Biochemist: The target is UniProt Q9YBD5, the regulatory chain of an aspartate carbamoyltransferase: MEGEGLLVRKIRSGVVIDHIPPGRAFTMLKALGLLPPRGYRWRIAVVINAESSKLGRKDILKIEGYKPRQRDLEVLGIIAPGATFNVIEDYKVVEKVKLKLPEESQGVLRCPNPTCITRKEREKAVSKMVLVSQDPPAYRCVYCGTTVMGDEIHDLISP

The starting binder is a nanobody: EVQLVESGGGVVQPGGSLRLSCAASGFYFSQDAMSWVRQAPGKGPEWVSSIHSHSGKTIYADSVKGRFTISRDNSKNTLYLQMNSLRPEDTALYYCAKDFYSWEKHDWSSQGTLVTVSS

Modelled complex:
């Protein structure tokens, strides 16, 4: 157990995201605004392509001192549904959440249709995308009906 | 700093073809969708086409569907637009944009590449 399974030392407080599908850790960092070169204030450890009894292979993300916003949890659920989100306090897991695709997204997923009413500055309409399939993941815009699926959804995350 | 540099424009007769390129730097090109936008003299920007980051799925304006092909080479950080069967109405300044949305602002980066379709 010890030494064999520990790729990165334990953190005192922050977040550990485990069981990330391989290749998604950097997508998460980009979407959360944590990629270089701008302003690292967080100690971040990223494990790429680790062995996983659950998935075969996985990525792992550890962020010391990080307190996620509610929007961040939505973003993470969109990128890696099924991953395990662990809140760490005093070196212990105090909360464990399985990330999931949100049933709907307001303002986080933007509609890709350039003629959609939510794309017009004058209208001030906030995007609303609703989940229409879990596997493959798919969302539909409530205003114009445009549907996106799979990894295409990640391109729609608003900064 | 995001930098986008367009090239490949020129003067061509109706029915001709051109291939535009956009060299990108200062961001993680392979992780972002990309778009082509054009602006005809005296008019506002018009979205032409977009391509997704990973899937490579493409979307086109009705006015160019079947004539233009957007593509990308992530190993070269380069976006392309193959324009076939060009018409005088395609005359415009063409520029690329980083994602589906930033093209609406136009003021970020590039000087574009001019395409003139005339006899």
């Amino acid at each position: 157990m010890e030494g064999e399974g520990l790729l990165v030392r334990k953190i005192r407080s922050g977040v550990v995201i485990d069981h990330i599908p391989p290749g998604r850790a950097f997508t998460m960092l980009k979407a959360l605004g944590l990629l270089p070169p701008r302003g690292y204030r967080w100690r971040i450890a990223v494990v790429i392509n680790a062995e996983s009894s659950k998935l075969g292979r996985k990525d792992i993300l550890k962020i010391e001192g990080y307190k996620p916003r509610q929007r961040d949890l939505e973003v993470l659920g969109i990128i890696a549904p099924g991953a395990t989100f662990n809140v760490i306090e005093d070196y212990k897991v105090v909360e464990k959440v399985k990330l999931k695709l949100p049933e709907e997204s307001q303002g986080v997923l933007r509609c890709p249709n350039p003629t959609c009413i939510t794309r017009k500055e004058r209208e001030k309409a906030v995007s609303k995308m609703v989940l229409v399939s879990q596997d493959p993941p798919a969302y539909r815009c409530v205003y114009c009906g445009t549907t996106v699926m799979g990894d295409e959804i990640h391109d729609l995350i608003s900064p | 700093e995001v930098q986008l540099v367009e090239s490949g424009g020129g003067v061509v007769q109706p029915g001709g073809s051109l291939r535009l390129s956009c060299a990108a730097s200062g961001f993680y090109f392979s992780q972002d969708a990309m778009s082509w936008v054009r602006q005809a003299p005296g008019k506002g920007p018009e979205w032409v086409s977009s391509i997704h980051s990973h899937s490579g799925k493409t979307i086109y304006a009705d006015s160019v569907k079947g004539r233009f092909t957007i593509s990308r080479d992530n190993s070269k950080n380069t976006l392309y637009l193959q324009m076939n069967s060009l018409r005088p109405e395609d005359t415009a300044l063409y520029y690329c944009a980083k994602d589906f949305y930033s093209w609406e602002k136009h003021d970020w980066s590039s000087q574009g590449t001019l395409v003139t379709v005339s006899s």

Numbering runs sequentially along each chain, with no antibody scheme. What is the site like?

Structural biologist: It spans target helices bearing Lys30 and the acidic Glu152 and Asp155, plus a loop containing Arg110, Pro112 and Pro114. All structures and outcomes here are computed rather than measured.

Biochemist: Binder Tyr101 lies against target Arg110, Cys111 and Arg119 and hydrogen-bonds to the Arg110 backbone, while binder Trp103 rests on Pro114. So if I introduce Y101N and W103E, does predicted binding go down?

Structural biologist: Yes, it drops steeply, and the starting design remains the parent. The variant has no reliable placement. Losing aromatic surface is a plausible cause, though neither mutation can be blamed individually.

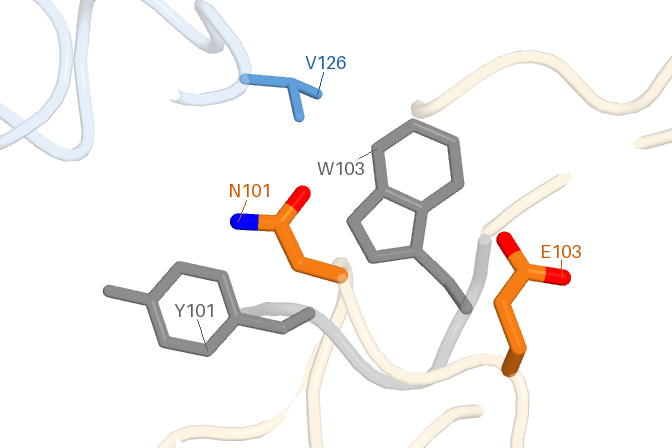
Y101N and W103E with target Val126, showing old side chains in gray, new ones in orange and target residues in blue. Only one of the repeated predictions is pictured each time, with dashes for its possible hydrogen bonds; the text follows the consensus of the predictions, so the two can differ.

Biochemist: Binder Ala33 sits against target Asp155. Does the A33N variant bind more tightly than the parent?

Structural biologist: No; predicted binding is far weaker, so alanine stays. The binder's position becomes uncertain, perhaps because there is little room for a larger side chain beside Asp155.

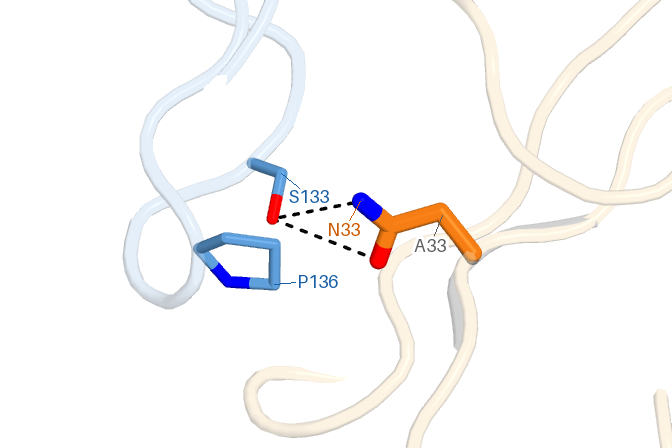
A33N with target Ser133 and Pro136, the parent overlaid on the variant's pose.

Biochemist: Binder Gln31 touches target Lys30. Is Q31D, together with A33R beside target Asp155, tolerated without loss of affinity?

Structural biologist: No, much of the predicted affinity is lost, and the parent stands. No convincing complex forms in the model. Both charges look complementary, but arginine may be too bulky; the pair leaves that unresolved.

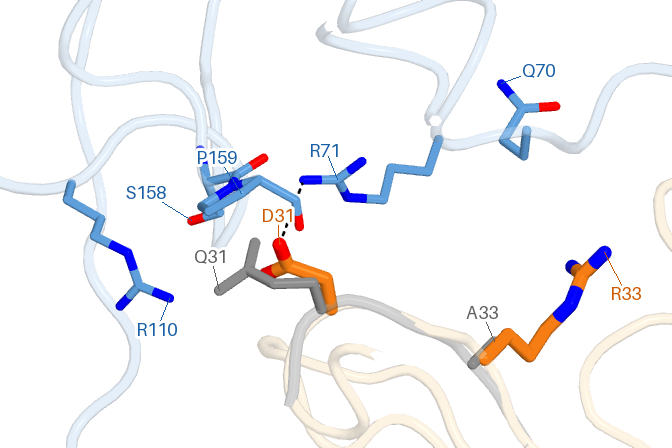
Q31D and A33R in overlay, with target Gln70, Arg71, Arg110, Ser158 and Pro159.

Biochemist: Take Gln31 again, next to target Lys30, and binder Ile59, which has no consistent partner. Assuming a variant with Q31E and I59M were built, would it beat the parent?

Structural biologist: Most likely, yes, by a slight predicted margin, and it becomes the parent. Glu31 stays against target Lys30, adding a backbone hydrogen bond with it and a hydrogen bond to Thr27. Met59 reaches target Pro112. Either the polar contacts or the nonpolar packing could account for the gain.

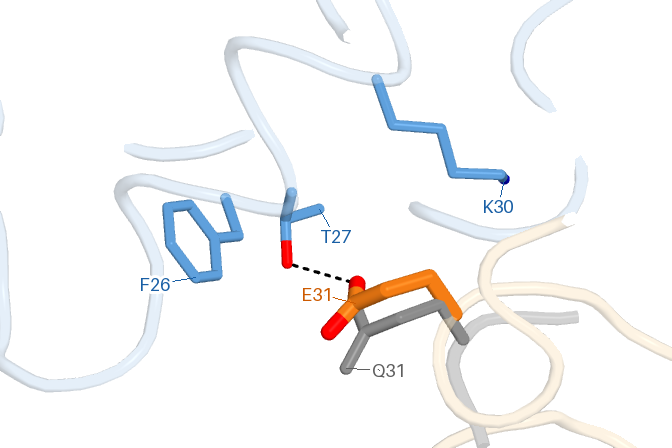
Q31E with target Phe26, Thr27 and Lys30.

Biochemist: Suppose this parent acquires E31Q, at those Thr27 and Lys30 contacts, and A33G, against target Asp155. Which direction would binding move?

Structural biologist: Sharply downward, the prediction says, so neither is kept. The new contacts cannot be trusted. Since the starting design managed with Gln31, I suspect glycine, which removes a methyl group and loosens the backbone, but its effect is not isolated.

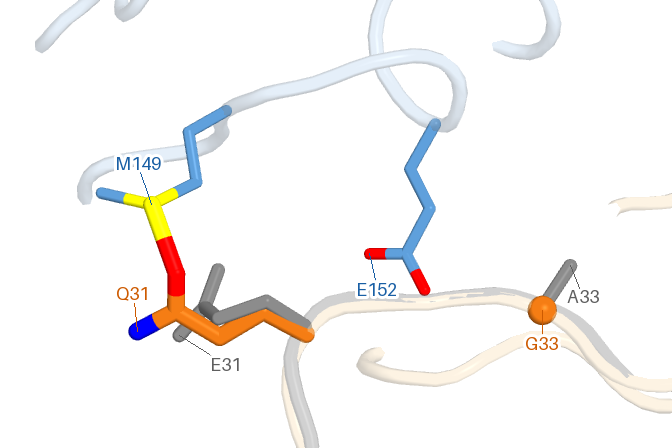
E31Q and A33G in overlay, with target Met149 and Glu152.

Biochemist: Binder Ser55 only grazes target Glu152. What does S55N do to affinity when paired with E31Q, again beside target Thr27 and Lys30?

Structural biologist: It greatly lowers the computed affinity, and the parent is unchanged. There is no dependable pose to explain why. Position 55 may need a small residue despite its light contact, although E31Q could contribute.

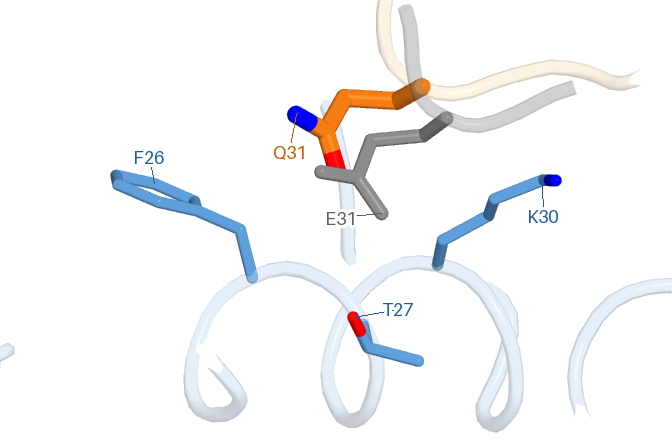
E31Q with target Phe26, Thr27 and Lys30.

Biochemist: Binder Asp32 forms a salt bridge with target Lys30. Binder His52 touches Glu152 and Asp155, hydrogen-bonding to the latter. If I introduce D32A and H52R, does binding go down?

Structural biologist: Yes, predicted binding falls a long way, so both are set aside. The model cannot place this variant securely. Alanine cannot make the salt bridge, and arginine may fit poorly where a ring sat, even among acids. Either could be responsible.

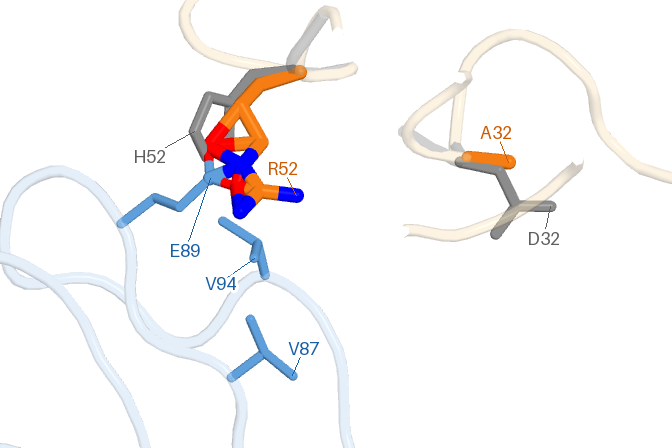
D32A and H52R in overlay, with target Val87, Glu89 and Val94.

Biochemist: Binder Lys57 lies along target Glu152 in a salt bridge. Does the K57N variant bind more tightly than the parent?

Structural biologist: No, modelled binding is essentially unchanged, and the parent keeps lysine. Binder Asn57 and Ser55 both hydrogen-bond to Glu152. Elsewhere, binder Tyr28 gains target Phe26, but binder Met59 and Phe100 leave Pro112, and binder Asp99 loses a salt bridge with Arg110. The gains and losses seem to cancel.

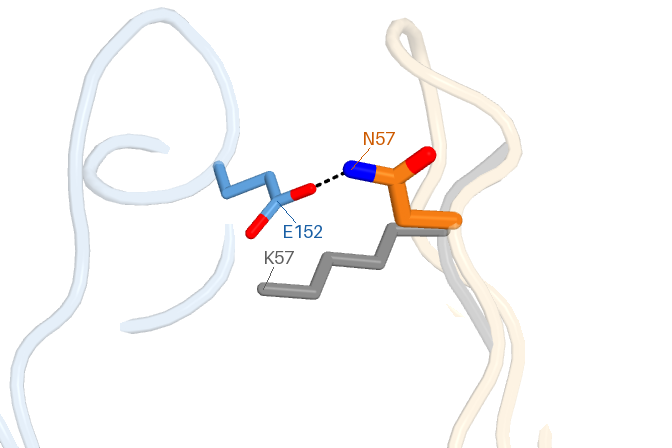
K57N with target Glu152.

Biochemist: Are S55K and K57N tolerated together, replacing both the serine that brushes target Glu152 and the lysine that pairs with it?

Structural biologist: No, expected affinity suffers badly, and the parent stays. No clear binding arrangement emerges. Because K57N alone is neutral, the fault probably lies with S55K or the combination, consistent with limited room at position 55.

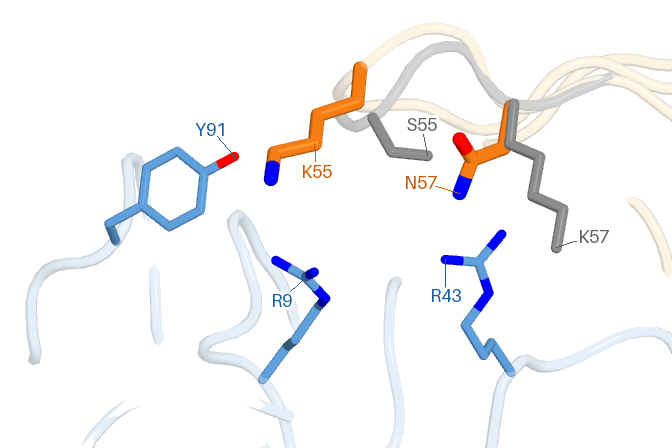
S55K and K57N in overlay, with target Arg9, Arg43 and Tyr91.

Biochemist: Binder Asp32 and Lys57 pair with target Lys30 and Glu152, respectively. Would a variant built with D32E and K57R beat the parent?

Structural biologist: Most likely, yes. It is plainly better in the prediction, and both mutations carry forward. Glu32 and Arg57 keep the same salt bridges. Longer side chains might improve their geometry, but this variant cannot say which matters.

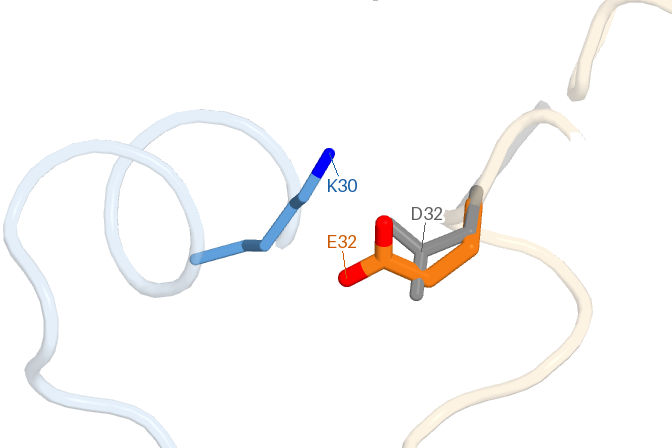
D32E with target Lys30.

Biochemist: Binder Arg57 now rests against target Glu152 and pairs with its charge. If the parent acquires R57K, which way does binding move?

Structural biologist: Probably nowhere; the prediction stays flat, and Arg57 is retained. Lysine keeps the salt bridge. Binder Tyr28 and His54 gain contacts with target Phe26 and Asp151, while binder Tyr101 loses its Cys111 contact and its bond to the Arg110 backbone. This suggests D32E supplies most of the preceding gain.

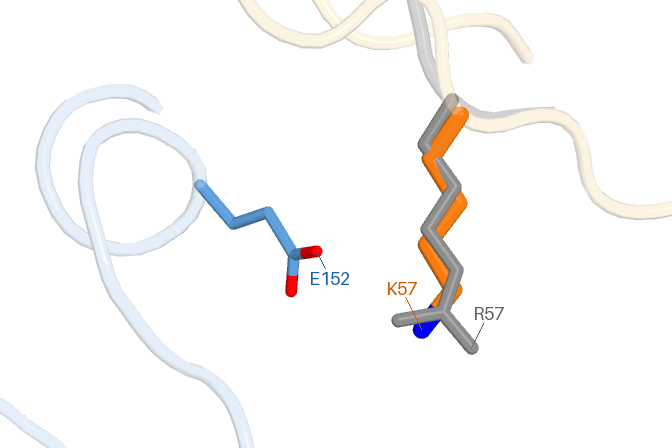
R57K with target Glu152.

Biochemist: Binder Glu104 makes only glancing contact with target Arg119 and Glu121. What does E104M, combined with R57K at the Glu152 salt bridge, do to affinity?

Structural biologist: The pair lowers predicted affinity severely and is dropped. The pose is too uncertain to interpret. R57K alone is neutral, which implicates E104M, at least in this combination. An acid may matter near the target's arginines, though such faint contacts do not explain so large a loss.

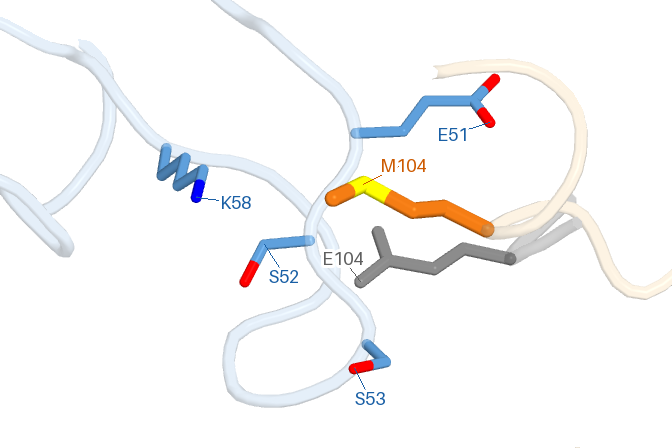
E104M in overlay, with target Glu51, Ser52, Ser53 and Lys58.

Biochemist: Binder His52 touches target Glu152 and hydrogen-bonds to Asp155. If I introduce H52Y, does binding go down?

Structural biologist: No, predicted binding goes up a great deal, making this the parent. Tyr52 gives up that hydrogen bond but lies against target Val148, Glu152 and Asp155. Its larger ring probably fills the space better.

Binder Arg57 also trades its packing against Glu152 for a hydrogen bond to the target's Thr147 backbone. Binder Tyr28 and His54 pick up Phe26 and Asp151, and Tyr101 leaves Cys111, but those shifts also accompany the neutral R57K, so they probably matter less.

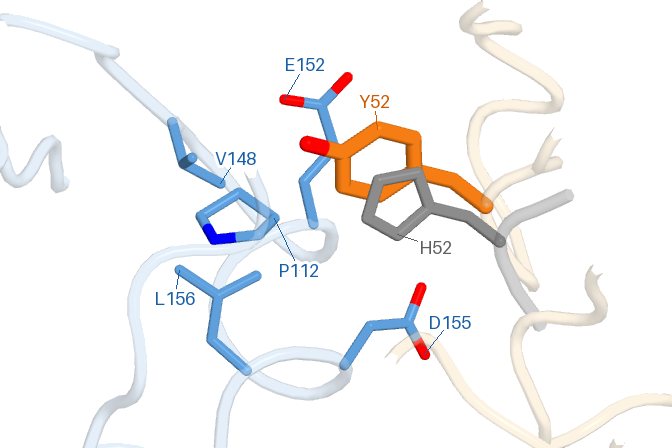
H52Y with target Pro112, Val148, Glu152, Asp155 and Leu156.

Biochemist: Binder His54 now leans on target Asp151. Does the H54R variant bind more tightly than the parent?

Structural biologist: Yes, slightly more tightly in the model, and it is kept. Arg54 preserves the Asp151 contact and hydrogen-bonds to target Thr27, an extra link that its reach probably allows.

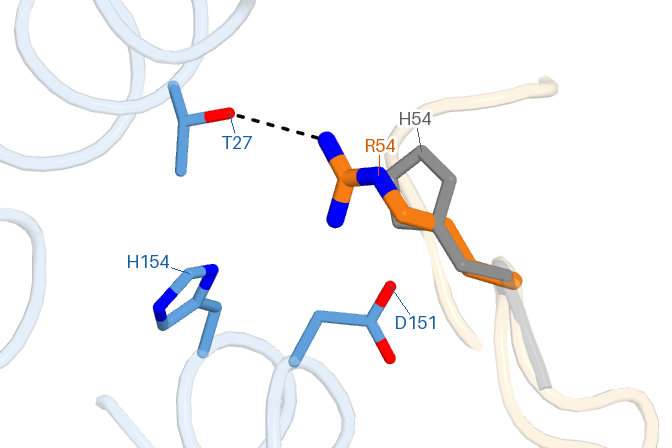
H54R with target Thr27, Asp151 and His154.

Biochemist: Which design comes out best overall?

Structural biologist: The one carrying Q31E, D32E, H52Y, H54R, K57R and I59M. Its interface is confidently predicted, and it ranks far above the start: EVQLVESGGGVVQPGGSLRLSCAASGFYFSEEAMSWVRQAPGKGPEWVSSIYSRSGRTMYADSVKGRFTISRDNSKNTLYLQMNSLRPEDTALYYCAKDFYSWEKHDWSSQGTLVTVSS

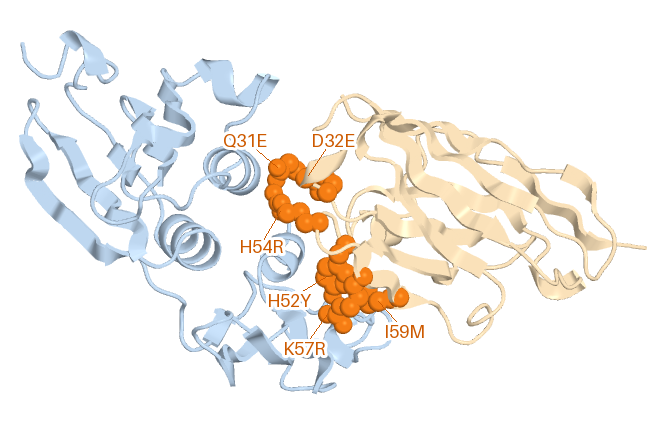
The whole final complex, with the target pale blue, the binder pale orange and side chains that differ from the start as orange spheres.

Biochemist: What does this target want from a binder?

Structural biologist: The predictions most clearly favor tyrosine at binder position 52, covering target Val148, Glu152 and Asp155. Nearby, they favor keeping Ala33 and Ser55 small, while binder Ser53, never varied, hydrogen-bonds to Asp155. Arginine at 54 helps slightly, and either arginine or lysine at 57 can pair with target Glu152, with asparagine also tolerated in an earlier parent.

Toward target Thr27 and Lys30, the favored design presents glutamates at 31 and 32. Along the target's loop, binder Met59 and Phe100 meet Pro112, Trp47 meets Pro114, and Tyr101 lies against Arg110 and Arg119, both of which form salt bridges with binder Glu104 in the final model.

The predictions argue against replacing Ala33, enlarging Ser55, removing the aromatics at 101 and 103 together, combining D32A with H52R, or putting methionine at 104. Apart from A33N, those warnings rest on paired mutations, so they are less certain for any single residue.